# Side-chain replacements in a nanobody designed against a YCII-related domain-containing protein

Target, YCII-related domain-containing protein: MKLQMIYKDDESGGEGCPSVYLADNGEFVVQGPQVDEATAGELRNVLPGETAVRISAEVILGAVRRFTAPDTREH

Starting nanobody, numbered sequentially: QVQLQESGGGLVQAGGSLRLSCAASGQTSSILVMGWFRQAPGKEREFVALIVISSGSTYYADSVQGRFTISRDNAETTVYLQMNSLKPEDTAVYYCAAMTNDDDDDGYLYNYWGQGTQVTVSS

Computed backbone of the complex, before any changes:
Amino acid sequence: MKLQMIYKDDESGGEGCPSVYLADNGEFVVQGPQVDEATAGELRNVLPGETAVRISAEVILGAVRRFTAPDTREH
Amino acid sequence: QVQLQESGGGLVQAGGSLRLSCAASGQTSSILVMGWFRQAPGKEREFVALIVISSGSTYYADSVQGRFTISRDNAETTVYLQMNSLKPEDTAVYYCAAMTNDDDDDGYLYNYWGQGTQVTVSS
């Protein structure tokens, strides 16, 4: 699966930043730190092989904005 | 490496329909997403609709949801925008755009654009 980055956290100089990618199968891939055990306990209908990550609203909204905008430069 | 050519614009009465086409040529296998944007006089260019080429998944601006449909041909080199129940506020130049897997460093996602086709909806 090949990925194209759509948006990442602004604080990033490089590593470990939550990010959203478009995969070549048309899905989004979301990168971020895994939730802790207490937070994982709040999830519902978890199936084998599923995981959850933390990502800020700013990164999600930024990905949507870029995916649907002609000018994706940050402010 | 990719060229886009729009067609199908014109003058139509409110409540009418038009179908726009966008033919892609060149290195079309690099295209990930094709979309339609529009720009009315004195306004910023705005998103209308997009289709993810490999999956056929679509997404629409709220203002056109339920009235416009984006689709692609079987060869995946042409996309269409079916515009129904047209309103005067849909009057704009409509642009086809493509996102490819060959991004530049300045963060633009839609790197290729057509010249635009005028849609005018009269009351």

All structures and outcomes here are model predictions, with no experimental confirmation.

## The CDR2 and CDR3 loops

The first variant carries Y110S in CDR3, where the tyrosine has no assignable contacts because the starting design lacks a reliable pose. It ranks lower. Its own pose is also uncertain, so contacts offer no explanation.

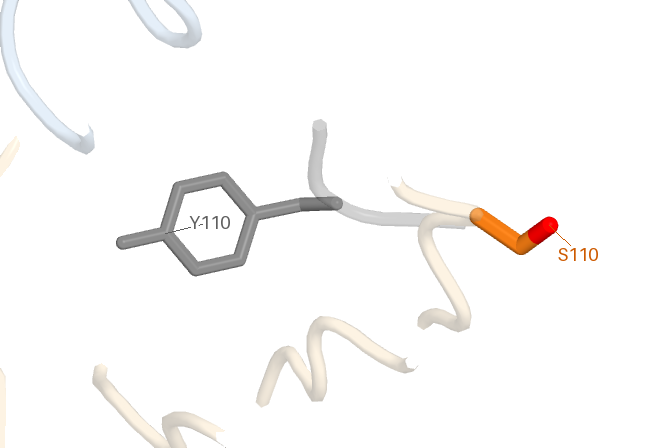
Y110S, with the old binder superposed on the new pose and no target residue near enough to draw; close-ups show old side chains gray, new ones orange and target residues blue. The close-ups each come from a single predicted structure, whose polar contacts are dashed; the text follows the consensus of the predictions, so the two can differ.

S54Y replaces a CDR2 serine of the same unplaced parent. The ranking is essentially unchanged. No dependable pose emerges, and the parent is kept.

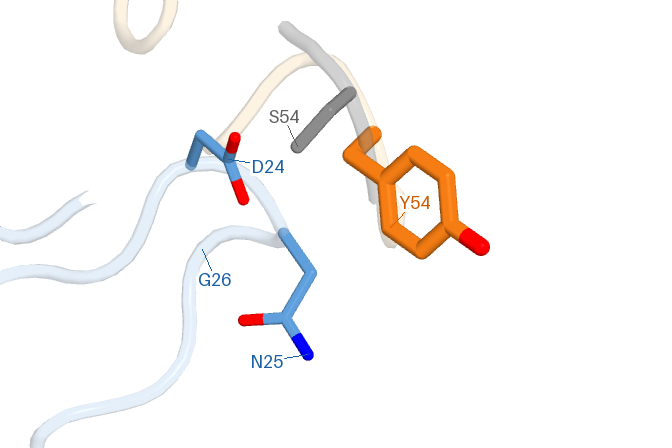
S54Y with target D24, N25 and G26.

N101L exchanges a CDR3 asparagine, likewise without defined contacts, for a hydrophobic residue. The modelled interface improves, and this variant becomes the parent. The nanobody now adopts a defined pose in which L101 lies against target K2 and Q4. Leucine probably suits the aliphatic stems of these polar side chains.

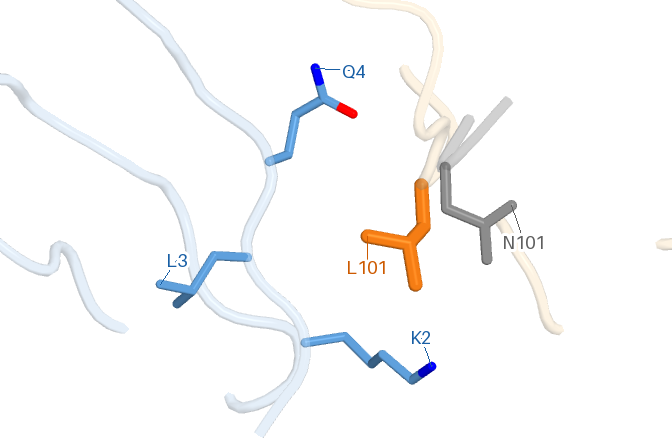
N101L with target K2, L3 and Q4.

L109T+N111H alters two CDR3 residues: L109 packs against target I6 and R66, while N111 has no persistent contact. The variant underperforms in silico. T109 touches target T72 instead, H111 stays unengaged, and binder Y110 gains contact with target F67. Lost hydrophobic cover over target I6 is a plausible cause, though the replacements are not separated.

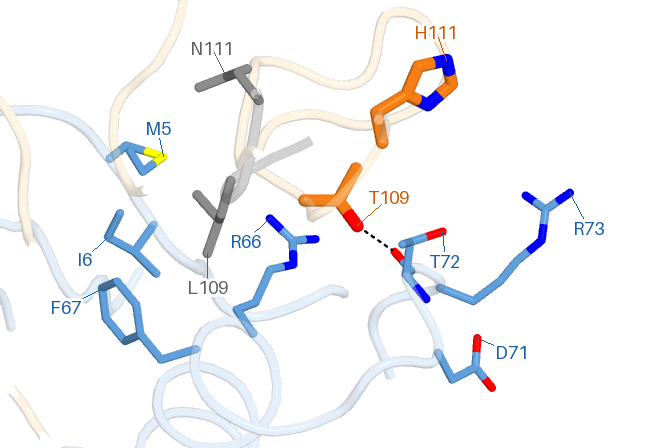
L109T+N111H with target M5, I6, R66, F67, D71, T72 and R73.

## Around target F67

L50Y+S54L changes CDR2, where L50 rests on target F67 and S54 lies against target N25, hydrogen bonding to the backbone of target D24, N25 and G26. Predicted affinity is much lower. The pose becomes unreliable, possibly through crowding at position 50, loss of the serine hydroxyl, or both.

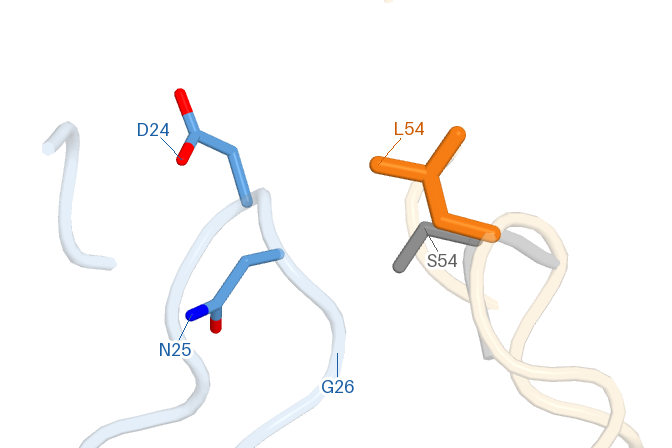
S54L, with the variant superposed on the earlier design's pose, beside target D24, N25 and G26.

In D102T+Y110H, the parent's D102 bonds through its backbone to target Q4, and Y110 hydrogen bonds to the backbone of target F67. The modelled interface deteriorates sharply. No trustworthy pose remains. Histidine may be too short to reproduce the tyrosine's bond, but an effect of T102 cannot be excluded.

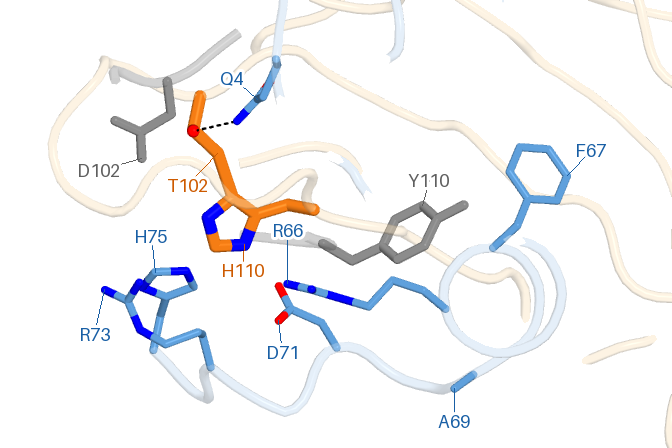
D102T+Y110H with target Q4, R66, F67, A69, D71, R73 and H75.

M99Y places an aromatic ring where a CDR3 methionine packs against target I6 and F67. This variant ranks far lower. The model cannot place it with confidence, suggesting that the space between these hydrophobic residues accepts a flexible chain but not a rigid, bulky ring.

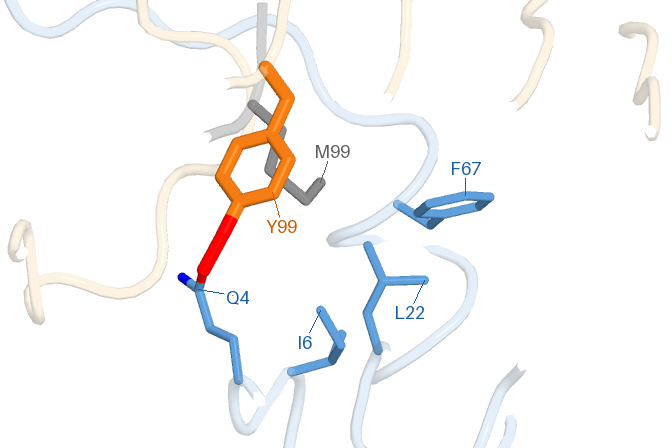
M99Y with target Q4, I6, L22 and F67.

## CDR3, CDR2 and the target's strands and loops

D105Y+Y108N replaces D105, which has no lasting contact, and Y108, which lies on target D71 and R73. The pair outperforms the parent in silico and is carried forward. Y105 packs against target M5, Y7, K8 and R66, hydrogen bonds to the backbone of target K8, and bonds through its own backbone to target R66. N108 hydrogen bonds to the backbone of target T72, which the main chain of binder G107 and L109 now also engages. CDR3 thus appears anchored on both the first strand and the C-terminal loop, although the contribution of each replacement is unresolved.

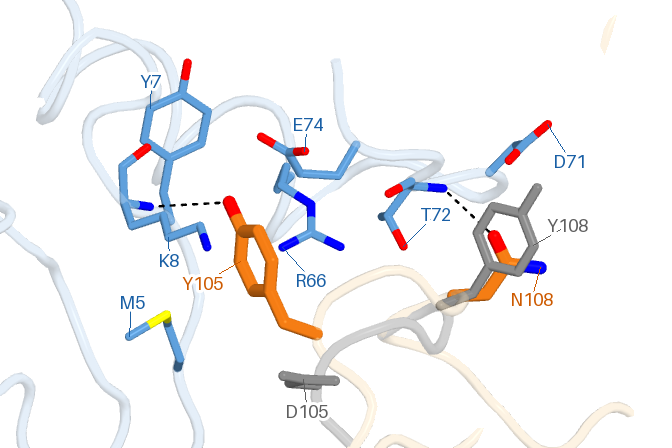
D105Y+Y108N with target M5, Y7, K8, R66, D71, T72 and E74.

S55T+L101W enlarges S55, which grazes target N25 and G26, and L101, which sits on target K2 and Q4. Predicted affinity is lower. T55 remains marginal, while W101 extends to target L3 and D24 as well. However, binder L32 leaves target D24, S54 stops packing on target N25, and L109 loses its bond to target T72. The indole may gain its contacts by displacing neighbours.

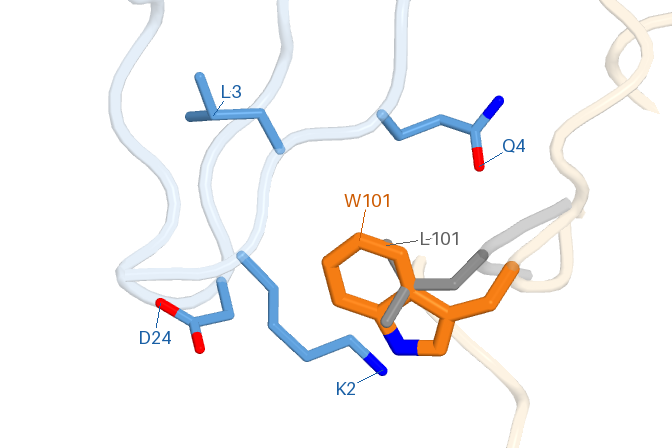
L101W with target K2, L3, Q4 and D24.

S54G+L109I removes the serine side chain bonded to the target's D24–G26 backbone and reshapes the leucine covering target I6, R66 and T72. The modelled interface deteriorates. G54 only brushes the loop, and I109 contacts target R66 and F67 without the backbone bond to target T72. Despite small gains at binder Y105 and N108, binder V33 and F37 lose target F67 and T68, respectively. Branching near the backbone at 109 may shift CDR3, though the glycine could also contribute.

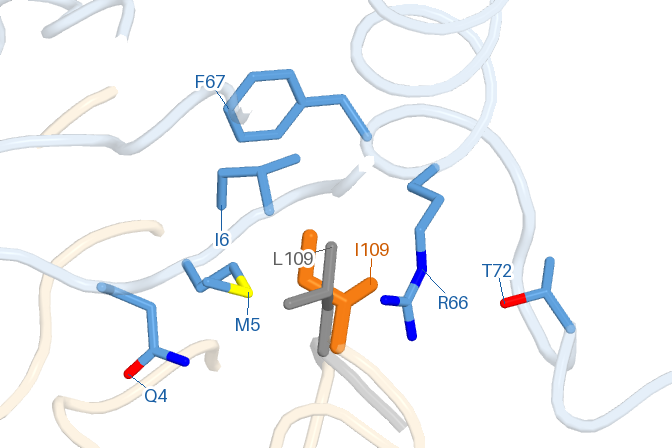
L109I with target Q4, M5, I6, R66, F67 and T72.

S55F+D106S changes the lightly engaged S55 and an aspartate close to the like-charged target E74. The variant ranks far below the parent. S106 removes that charge pairing but scarcely reaches target R66 and R73. F55 packs on target N25, while binder S54 loses its contacts with target N25 and G26, so the ring may dislodge CDR2.

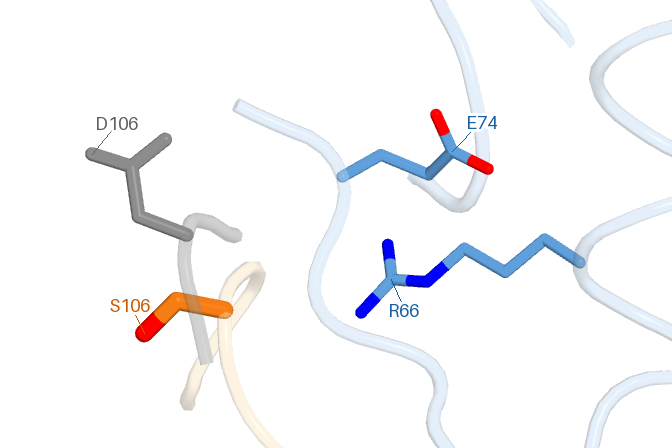
D106S with target R66 and E74.

L50F, alone, enlarges the CDR2 leucine lying on target F67. Predicted affinity is much lower. F50 still touches target F67, but binder S54 loses its bond to target D24 and L101 leaves target Q4. Together with the variant containing L50Y, this suggests that an aromatic ring here pushes the partners out of register.

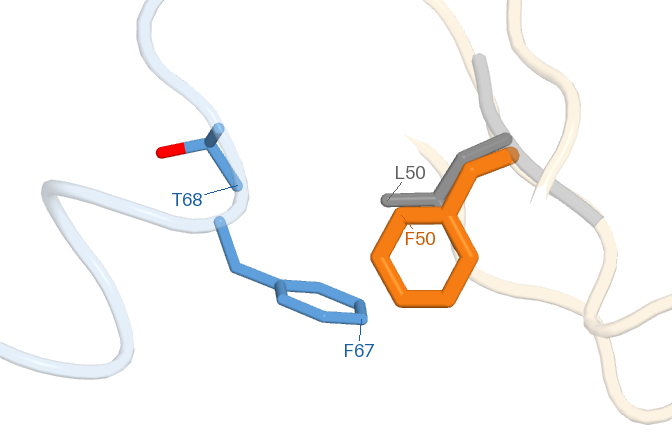
L50F with target F67 and T68.

D106H+G107L replaces the aspartate near target E74 and the glycine whose backbone bonds to target T72. It underperforms in silico. H106 makes a backbone bond to target R66, but L107 only skims target R66, T72 and R73, and binder Y105 loses its bond to target K8. The loop may need glycine's conformational freedom, and neither variant that removes the charge at 106 shows a net benefit.

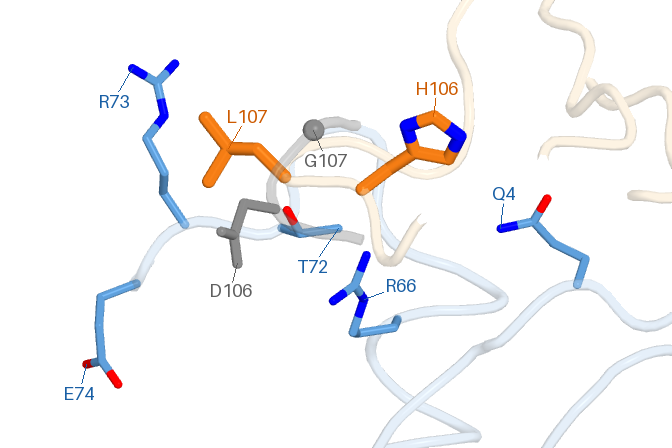
D106H+G107L with target Q4, R66, T72, R73 and E74.

L101D introduces a negative charge where leucine packs on target K2 and Q4. The result ranks lower. D101 forms no salt bridge with target K2 and hardly reaches target Q4. Binder L32 also loses target L22 and D24, and S54 its bond to target N25. As with the original asparagine, a short polar side chain seems to pack poorly here.

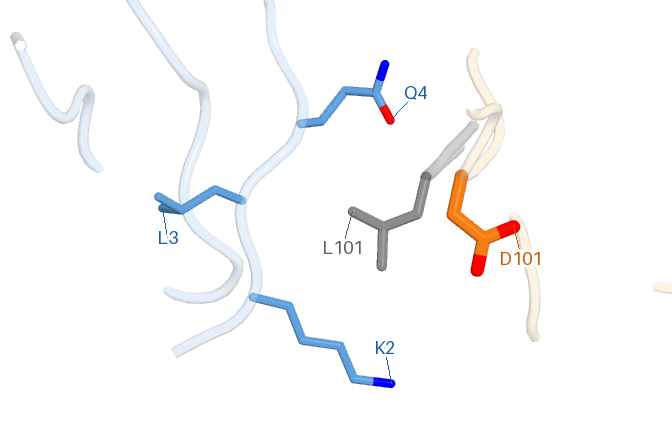
L101D with target K2, L3 and Q4.

## The three CDRs and the target's sheet

L32T+Y110W alters the CDR1 leucine spanning target Q4, L22 and D24, and the tyrosine that both packs on and bonds to target F67. The modelled interface deteriorates. T32 retains only target D24, and W110 keeps the bond without the packing. Binder L101 and D102 gain contacts, but S54 loses most of its hold on the D24–G26 loop of the target. Reduced packing at either replaced position could be responsible.

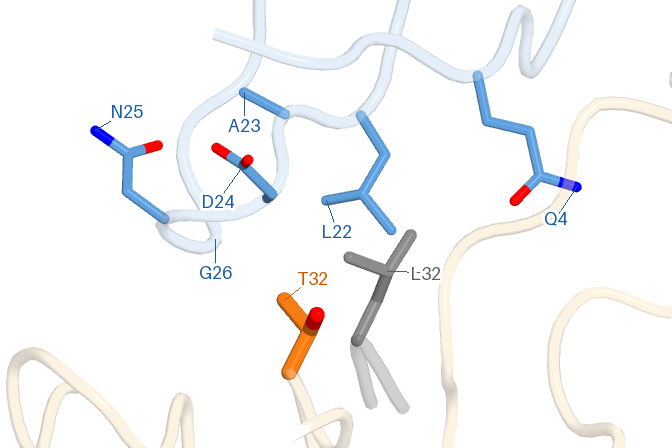
L32T with target Q4, L22, A23, D24, N25 and G26.

S55N+D103N puts amides at S55, marginally in contact with target N25 and G26, and at D103, which has no stable partner. Predicted affinity is higher, making this the new parent. N55 remains peripheral, while the N103 backbone bonds to target Q4 and binder N108 packs on target R73. Binder S54 gives up its bond to target D24, and L101 its contact with target Q4. Removing a charge from the acidic CDR3 may help it settle against the strand, but neither replacement is tested alone.

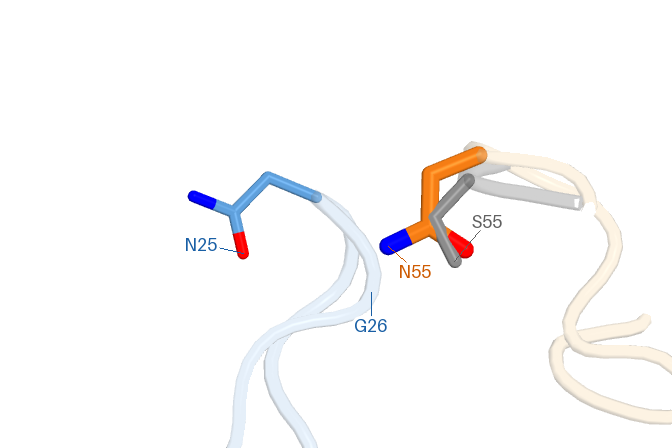
S55N with target N25 and G26.

L32I+S54T introduces β-branched residues at L32, which covers target Q4, L22 and D24, and at S54, now bonded to the backbone of target N25 and G26. The variant ranks lower. I32 loses target D24. T54 packs on target D24 and N25 and bonds to the backbone of target D24 and G26, while binder N55 gains target G26. These modest rearrangements do not clearly explain the outcome.

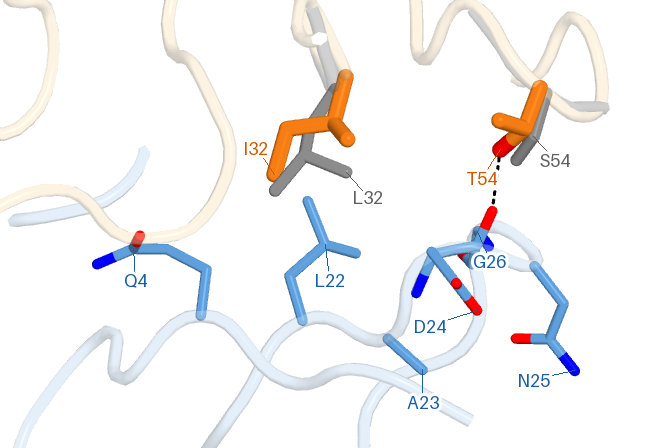
L32I+S54T with target Q4, L22, A23, D24, N25 and G26.

S54A+S57F removes the hydroxyl bonded to target N25 and G26 and enlarges a CDR2 serine with no regular target contact. This variant outperforms the parent in silico and replaces it. A54 packs on target N25 without hydrogen bonds, binder N55 packs on target G26, and F57 has no steady partner. The serine's bonds are therefore dispensable in this background. A methyl group may fit the loop closely, but an indirect effect of F57 is also possible.

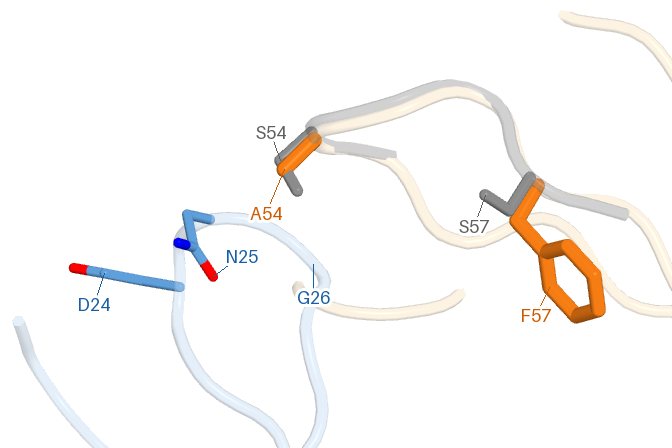
S54A+S57F with target D24, N25 and G26.

M99L+Y105D changes the methionine on target I6 and F67 and the tyrosine on target M5, Y7, K8 and R66. Predicted affinity is lower, and the parent stands. L99 keeps only target F67, and D105 trades the tyrosine's contacts for a salt bridge with target R73. Binder N108 and L109 lose bonds to target T72, and L101 leaves target D24. The ion pair apparently cannot offset these combined losses.

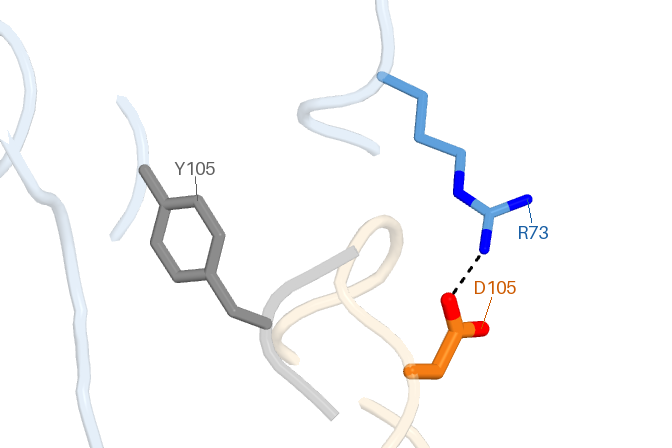
Y105D, with the old binder superposed on the new pose, beside target R73.

## The resulting interface

The best design, S54A+S55N+S57F+N101L+D103N+D105Y+Y108N, ranks far above the start and has a confidently predicted interface.

Final nanobody: QVQLQESGGGLVQAGGSLRLSCAASGQTSSILVMGWFRQAPGKEREFVALIVIANGFTYYADSVQGRFTISRDNAETTVYLQMNSLKPEDTAVYYCAAMTLDNDYDGNLYNYWGQGTQVTVSS

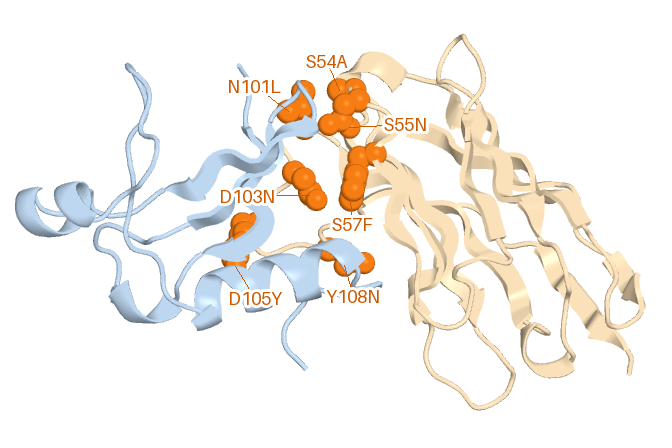
The final complex, with the target pale blue, the binder pale orange and side chains that differ from the start as orange spheres.

The predictions favor nonpolar, non-aromatic side chains over the target's hydrophobic patch: binder L50 and V33 on target F67, M99 across target I6 and F67, L109 on target I6, R66 and T72, and L32 on target Q4, L22 and D24. Binder L101, beside target K2 and D24, is the only replacement shown to help on its own. Binder framework residues F37, R45, F47 and W113 cover target T68–P70.

Around this core, the favored designs have tyrosine at binder 105 along the target's first strand and at 110 against the backbone of target F67. Binder D102 and N103 make backbone bonds to target Q4, while G107, N108 and L109 hold target T72. Compact residues, binder A54 and N55, meet target N25 and G26.

The predictions disfavor aromatic rings at binder 50 and 99, aspartate at 101 and serine at 110. On the weaker evidence of paired replacements, they also disfavor β-branching at 32 and 109, bulk at 55, 101 and 107, and exchanging the packing of Y105 for a salt bridge.